Supplementary Note: Residue-level effects of sequence edits in a helical minibinder against a DUF6482 family protein

An arginine stands out at the binding site studied here, because the strand residues around it are all uncharged and many are oily. The site belongs to a DUF6482 family protein from Dongshaea marina, and the sequence used may be a single domain of it. The binder was a 90-residue minibinder. All structures were computed, and every effect on binding reported below came from a structure prediction model, not from a laboratory test.

Target sequence: MQLSQFLNWADHGGHPPCYLMRCAEGLGYALEVEVHHHIEPVIDKKGTPYRFDSLDQAEHFLKKHGIHKAELILSLPYDEMVGEAIQQGEGQQTIPLQF
Starting binder sequence: SEKELARAITRAIKNFAKAPSKQSAKFLKETLKDIFPMLPPREAIKVIKRIKKNLKKAIKKANKKEKKFYEEILEALDELLEKAKKKAAQ

In silico complex, binder last:
Amino acid sequence: MQLSQFLNWADHGGHPPCYLMRCAEGLGYALEVEVHHHIEPVIDKKGTPYRFDSLDQAEHFLKKHGIHKAELILSLPYDEMVGEAIQQGEGQQTIPLQF
Amino acid sequence: SEKELARAITRAIKNFAKAPSKQSAKFLKETLKDIFPMLPPREAIKVIKRIKKNLKKAIKKANKKEKKFYEEILEALDELLEKAKKKAAQ
């Protein structure tokens, strides 16, 4: 979803279901949204995922647009030798954040 | 609620502990360091204490690898607890 579409949805009382994806590499948090039973990235005009450097930054941005909760998604780092069995269904955890 | 947050974080720690690694411990510790500063200091103290209580119970049933993982996370939680206590005293 384009960032402009996401903000238009949020600013018109749509309450987009927001997710923050914590990357295994420690590159901060990617903004994602649930649409039609799947989670997709919110992207800029260049197709780059919209990211935050911290949860504090994400909180300030989301609150500015009337969003007061998100699910934090934690996925285990990829490991070619072991990761396949670990990643199946139990490698991803969610933590509810309210702000 | 603080109970709900503590439960969710405890569950995440337990799931990571099932397949412990240096990388997963570092990943989880960095995430916790980013979560707790978002909370009011008094709320952070309560949540951390609840998580620590849960992990101390989990250690009693843990194997060697899981126990080491839990102990590493507990150390990080102690540091975060001290930071939250300092902020609450200000």

The arginine is target R22. In the starting model, two binder helices covered the site. On helix 2, E30 formed a salt bridge with R22, T31 hydrogen-bonded to it, and F27 lay against R22, A24 and L74. Further along, D34 hydrogen-bonded to target Y29 and to the backbone of L55, I35 met L72, and M38 met L55 and E59. Helix 1 supplied F16 against L74 and L76, N15 and A12 at Q93, I9 at I95, and E4 at P96. Each design below was compared with the working design, meaning the best one found up to that point.

1. The first design combined two edits, A19R in the loop between the helices and F27Q on helix 2. It was predicted to bind far worse, and the starting sequence remained the working design. A19 had made no steady contact with the target, whereas F27 had covered R22, A24 and L74. With both edits in place, the model no longer gave a trustworthy placement of the binder. Exchanging an aromatic ring for a polar amide probably cost oily contact, but the pair was not separated.

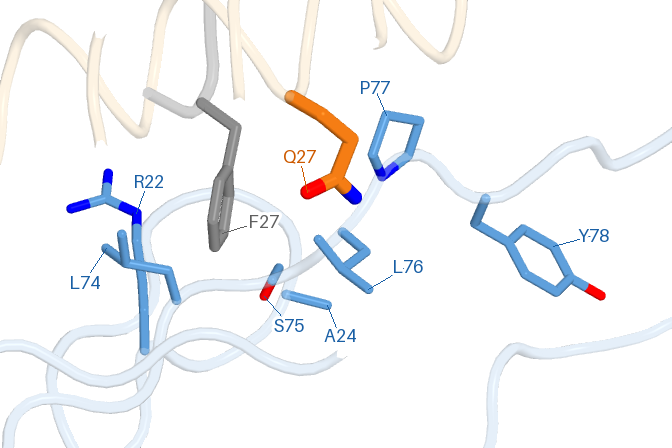
Close-up of F27Q, with the old side chain in gray, the new one in orange and target residues including R22, A24, L74 and P77 in blue. Each close-up shows one of several predicted models, with close polar atoms joined by dashes; the text counts only contacts that most of the models share.

2. The second design carried E4P, near the start of helix 1. It scored level with the working design, which was kept. E4 had rested against target P96, and P4 made no steady contact with the target. Losing this touch at the rim of the interface therefore appeared harmless, which suggests that E4 had contributed little to the modelled binding.

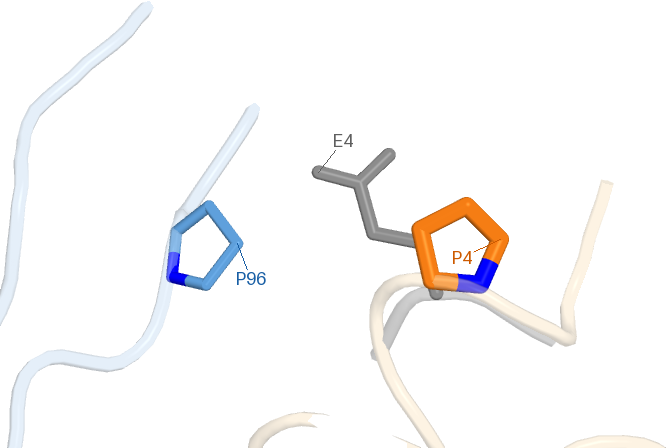
Close-up of E4P beside target P96.

3. T31Q was the only edit in the third design. The modelled interaction became far weaker, and the edit was dropped. T31 had hydrogen-bonded to target R22 while touching L74, so it served a charged residue and an oily one at once. Once glutamine replaced it, no reliable binding pose was predicted. Glutamine is also polar, so the likelier problem was its greater length in a spot that had held a small side chain.

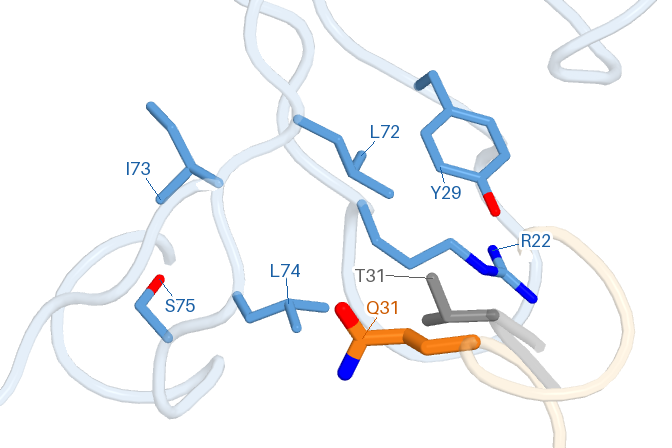
Close-up of T31Q, with target residues including R22, Y29, L72 and L74.

4. F27Y and D34K were introduced together on helix 2. This design was predicted to be far worse than the working design, which stayed unchanged. F27 had covered R22, A24 and L74, while D34 had bonded to Y29 and the backbone of L55 and touched S54. The model lost confidence in the whole arrangement. D34K reversed a charge and F27Y added a hydroxyl to a buried-type ring; either could have done the damage, and the result cannot say which.

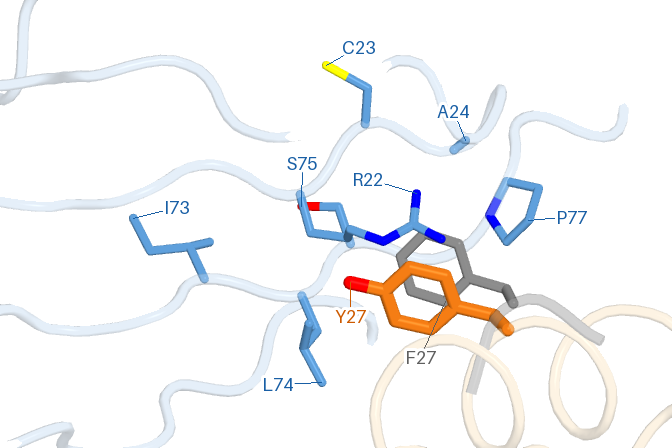
Close-up of F27Y laid onto the earlier design's pose, with target residues including R22, A24, L74 and P77.

5. The fifth design joined T31K to D34I. It scored far below the working design and was set aside. Both positions had hydrogen-bonded to the target, T31 to R22 and D34 to Y29 and the L55 backbone. No dependable pose came back for the double variant. A lysine near R22 would place like charges close together, and isoleucine cannot make the hydrogen bonds of an aspartate side chain, so both edits are plausible contributors.

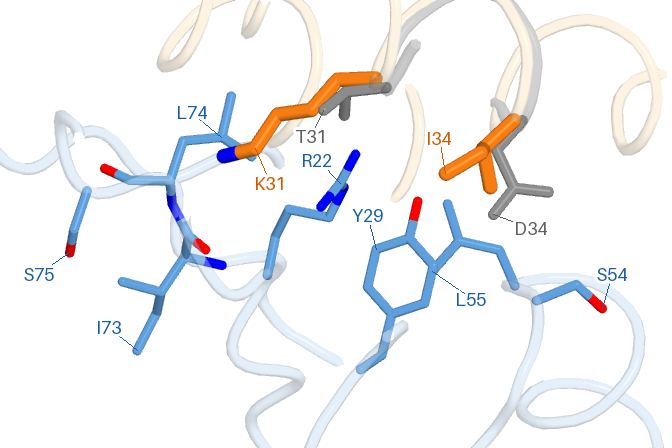
Close-up of T31K and D34I laid onto the earlier design's pose, with target residues including R22, Y29, S54 and L55.

6. M38I, toward the end of helix 2, was tested alone. It was predicted to bind better, and it became part of the working design. M38 had touched target L55 and E59; I38 kept L55 and met D56 instead of E59. Elsewhere, F16 gained contact with P77 while F27 lost A24. Isoleucine is oily like methionine but more compact, which may have suited the contact with L55, although the contact changes were small and do not fully account for the gain.

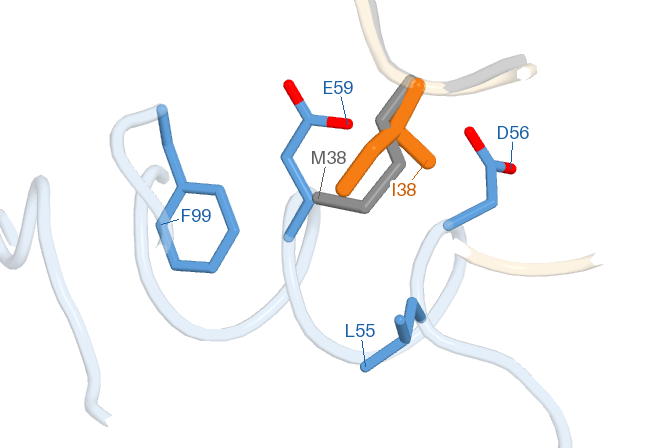
Close-up of M38I, with target residues L55, D56, E59 and F99.

7. The next design placed F27W and I38K in the updated sequence. It was predicted to be far worse, so neither edit was retained. The contacts alone would not have suggested this. W27 still covered R22 and L74 and also reached A24 and S75, while K38 formed salt bridges with target D56 and E59. Against that, D34 lost its bond to the L55 backbone, though it gained a salt bridge with R22, and F16 lost P77. The new salt bridges evidently did not compensate in the model, and the cause remains unassigned.

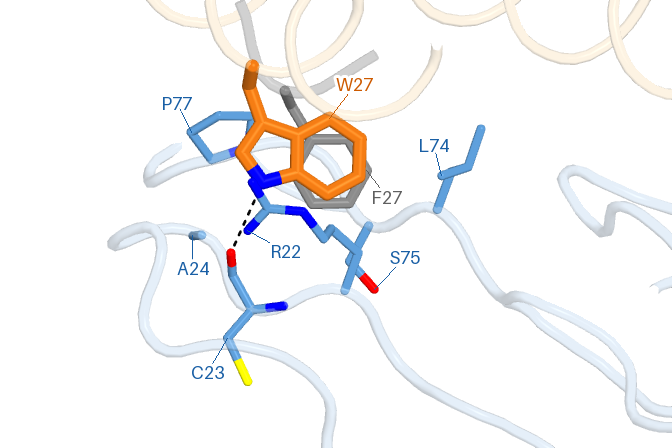
Close-up of F27W, with target residues including R22, A24, L74, S75 and P77.

8. In the eighth design, F16E changed a single residue on helix 1. The predicted effect was strongly harmful, and F16 was restored. The phenylalanine had lain against target L74, L76 and P77, an entirely oily group. E16 kept only a marginal touch on L76, and A12 lost its contact with Q93. A charged side chain is a poor partner for such a surface, which probably explains much of the loss.

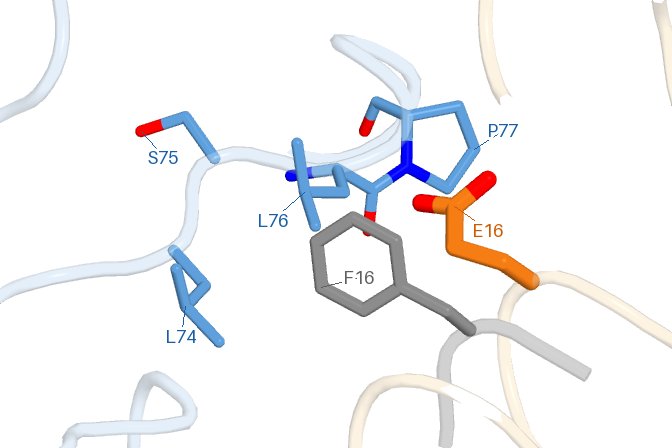
Close-up of F16E, with target residues L74, S75, L76 and P77.

9. A12S on helix 1 was combined with I38P on helix 2. The modelled interaction was weaker, though not drastically so, and the working design stood. S12 still touched target Q93, as A12 had. P38 gave up L55 and instead met D56 and E59, and F16 lost L74. Losing the oily contact at L55 is a reasonable suspect, but the two edits were never tested apart.

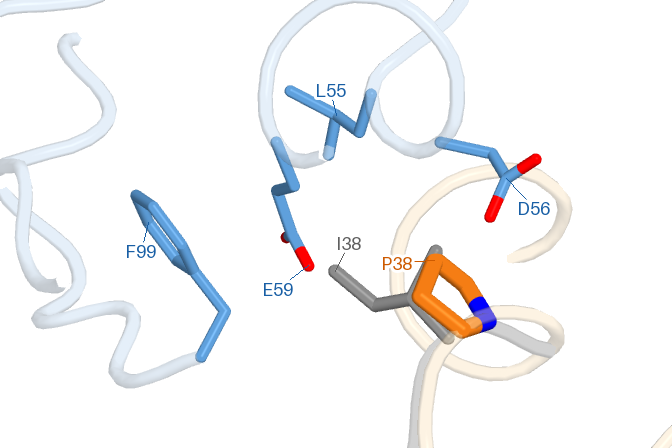
Close-up of I38P, with target residues L55, D56, E59 and F99.

10. The tenth design returned to helix 1 with F16K. It scored far below the working design and was rejected. Of the three oily target residues that F16 had covered, K16 held only L76. A12 again lost Q93, and I35 moved from L55 to I95. Binder K26 formed a salt bridge with target E25, but binder E30 now sat near that same glutamate, with like charge. As an inference, a positive charge here was no better matched to the oily patch than a negative one.

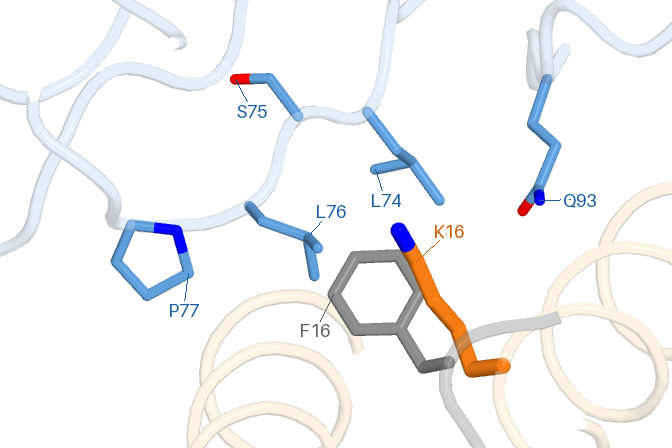
Close-up of F16K, with target residues including L74, L76, P77 and Q93.

11. E4R and K18Y were both placed on helix 1. This design was predicted to bind about as well as the working design, so nothing was carried forward. Neither original residue had held a steady contact with the target. R4 only grazed P96, Y18 settled against Q88, and I38 picked up F99. These additions brought no predicted benefit, perhaps because they lay outside the main oily contacts.

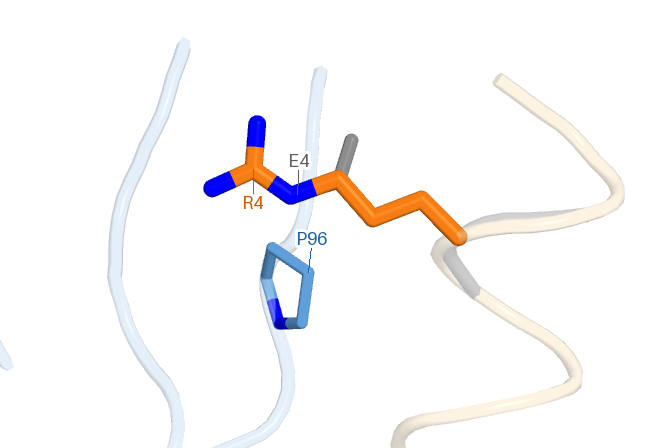
Close-up of E4R beside target P96.

12. Two leucines were replaced at once, by L5D on helix 1 and L28G on helix 2. The pair was predicted to be far worse and went no further. This was striking given how little either leucine had touched the target: L5 grazed I95 and P96, and L28 grazed L74. Still, the model could no longer place the binder with confidence. Such slight contacts hardly explain so large a drop; the leucines may have supported the binder's own fold, but that was not shown.

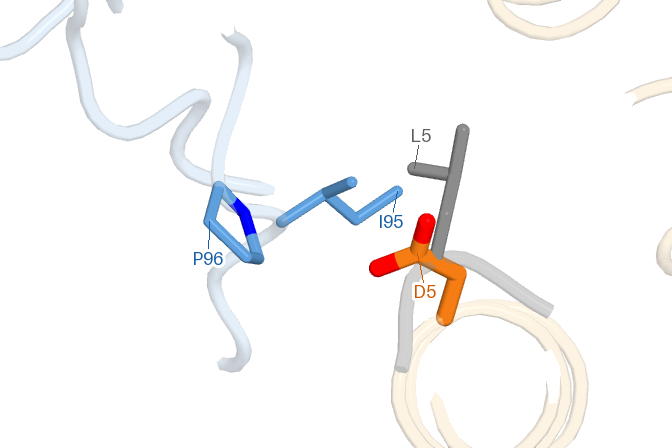
Close-up of L5D, with target residues I95 and P96.

13. This design paired A8R on helix 1 with F27L on helix 2. The modelled interaction became far weaker, and the working design was left as it was. A8 had lightly touched target T94, I95 and P96, and F27 had covered R22, L74 and P77. No credible pose remained. Arginine is much bulkier than alanine, and leucine lacks an aromatic ring, so either edit could have contributed.

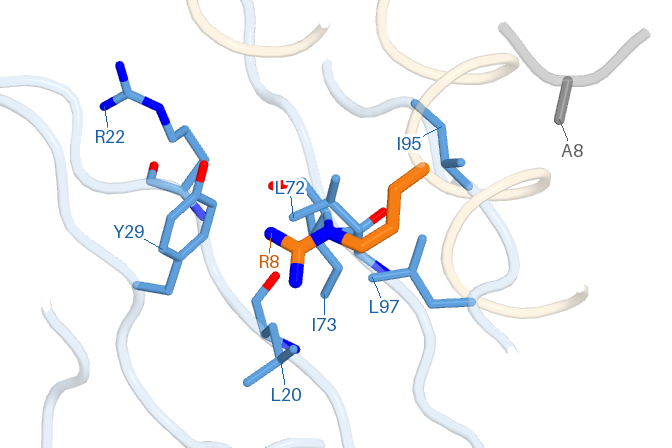
Close-up of A8R laid onto the earlier design's pose, with target residues including R22, Y29, L72 and I95.

14. A19M changed only the loop between the helices. It was neither helpful nor harmful in the prediction, and A19 was kept. The alanine had made no steady contact with the target, and the larger methionine made none either. The unchanged result fits a position that faced no important part of the site.

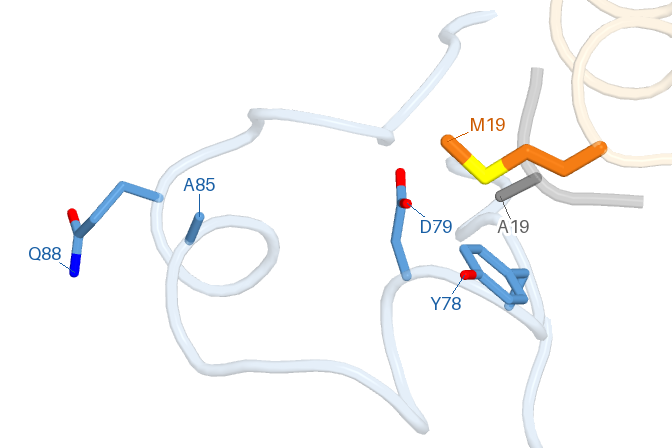
Close-up of A19M, with target residues Y78, D79, A85 and Q88.

15. S24V and T31V were made together on helix 2. The design was predicted to bind better, and both edits entered the working design. V31 lost the hydrogen bond to target R22 but kept its contact with L74, while V24 exchanged P77 for L76. F16 also reached Q93, F27 reached C23, and K18 formed a salt bridge with E90. Two oily side chains beside target leucines plausibly helped, although the gain cannot be divided between them.

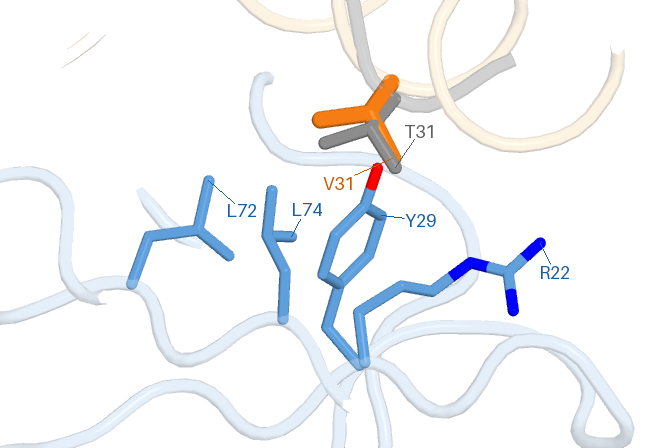
Close-up of T31V, with target residues R22, Y29, L72 and L74.

16. F16N was tested by itself in the updated sequence. It was predicted to bind worse, and F16 was retained. The phenylalanine had covered target L74, L76 and Q93; N16 merely brushed L76 and Q93 and lost L74. I35 gained I95, while I38 lost F99. Asparagine is smaller and polar, so it probably could not replace the ring's oily contact.

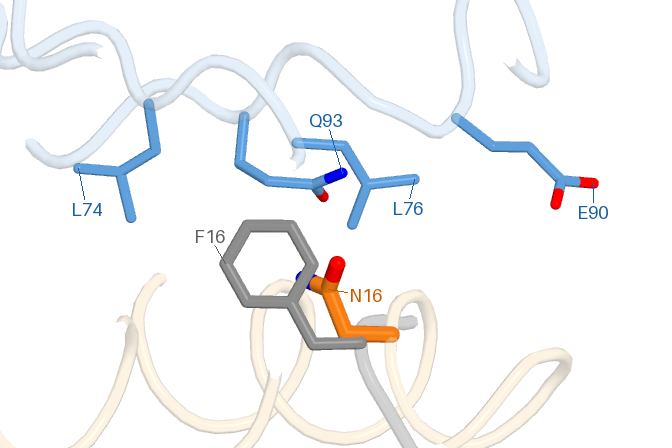
Close-up of F16N, with target residues L74, L76, E90 and Q93.

The best design overall was therefore the starting sequence with M38I, S24V and T31V. It was predicted to bind better than the start, with a confidently modelled interface.

Final binder sequence: SEKELARAITRAIKNFAKAPSKQVAKFLKEVLKDIFPILPPREAIKVIKRIKKNLKKAIKKANKKEKKFYEEILEALDELLEKAKKKAAQ

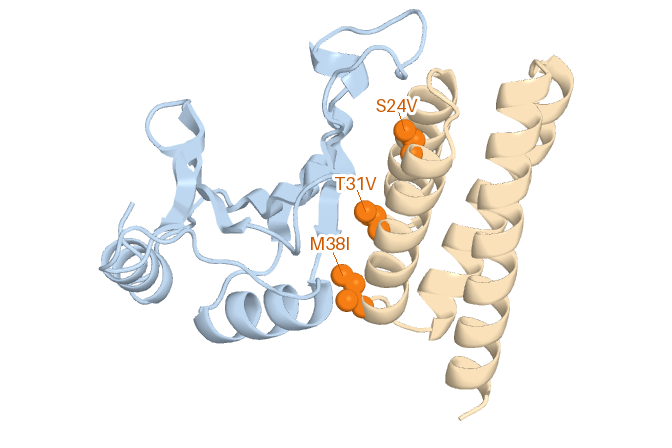
The whole final complex, with the target in pale blue, the binder in pale orange and the side chains that differ from the start as orange spheres.

Taken together, the predictions favored an oily core flanked by a few well-matched polar contacts. The clearest requirement was at F16, facing target L74 and L76: glutamate, lysine and asparagine each failed there alone, so a large aromatic side chain should be kept. F27, beside R22 and L74, also appeared to need its phenylalanine, since every design that altered it fell far behind, but always with a second edit present.

Position 31 favored a compact side chain against L74. Glutamine alone was strongly harmful, while valine belonged to a successful pair, so the hydrogen bond to R22 seemed dispensable in that setting. Position 38 favored oily isoleucine near L55; lysine and proline there appeared only in losing pairs. D34 is best left as aspartate for Y29 and the L55 backbone, though its replacements were never isolated. E30 opposite R22 and N15 opposite Q93 were not tested, and their modelled polar contacts are reasons to preserve them.

The predictions advised against charge on the L74 and L76 patch, and against trading oily contact for new salt bridges on the evidence of contacts alone. They also urged caution with leucines that hardly meet the target, such as L5 and L28. Positions 4 and 19 tolerated some changes, which makes them freer sites but unlikely sources of predicted improvement.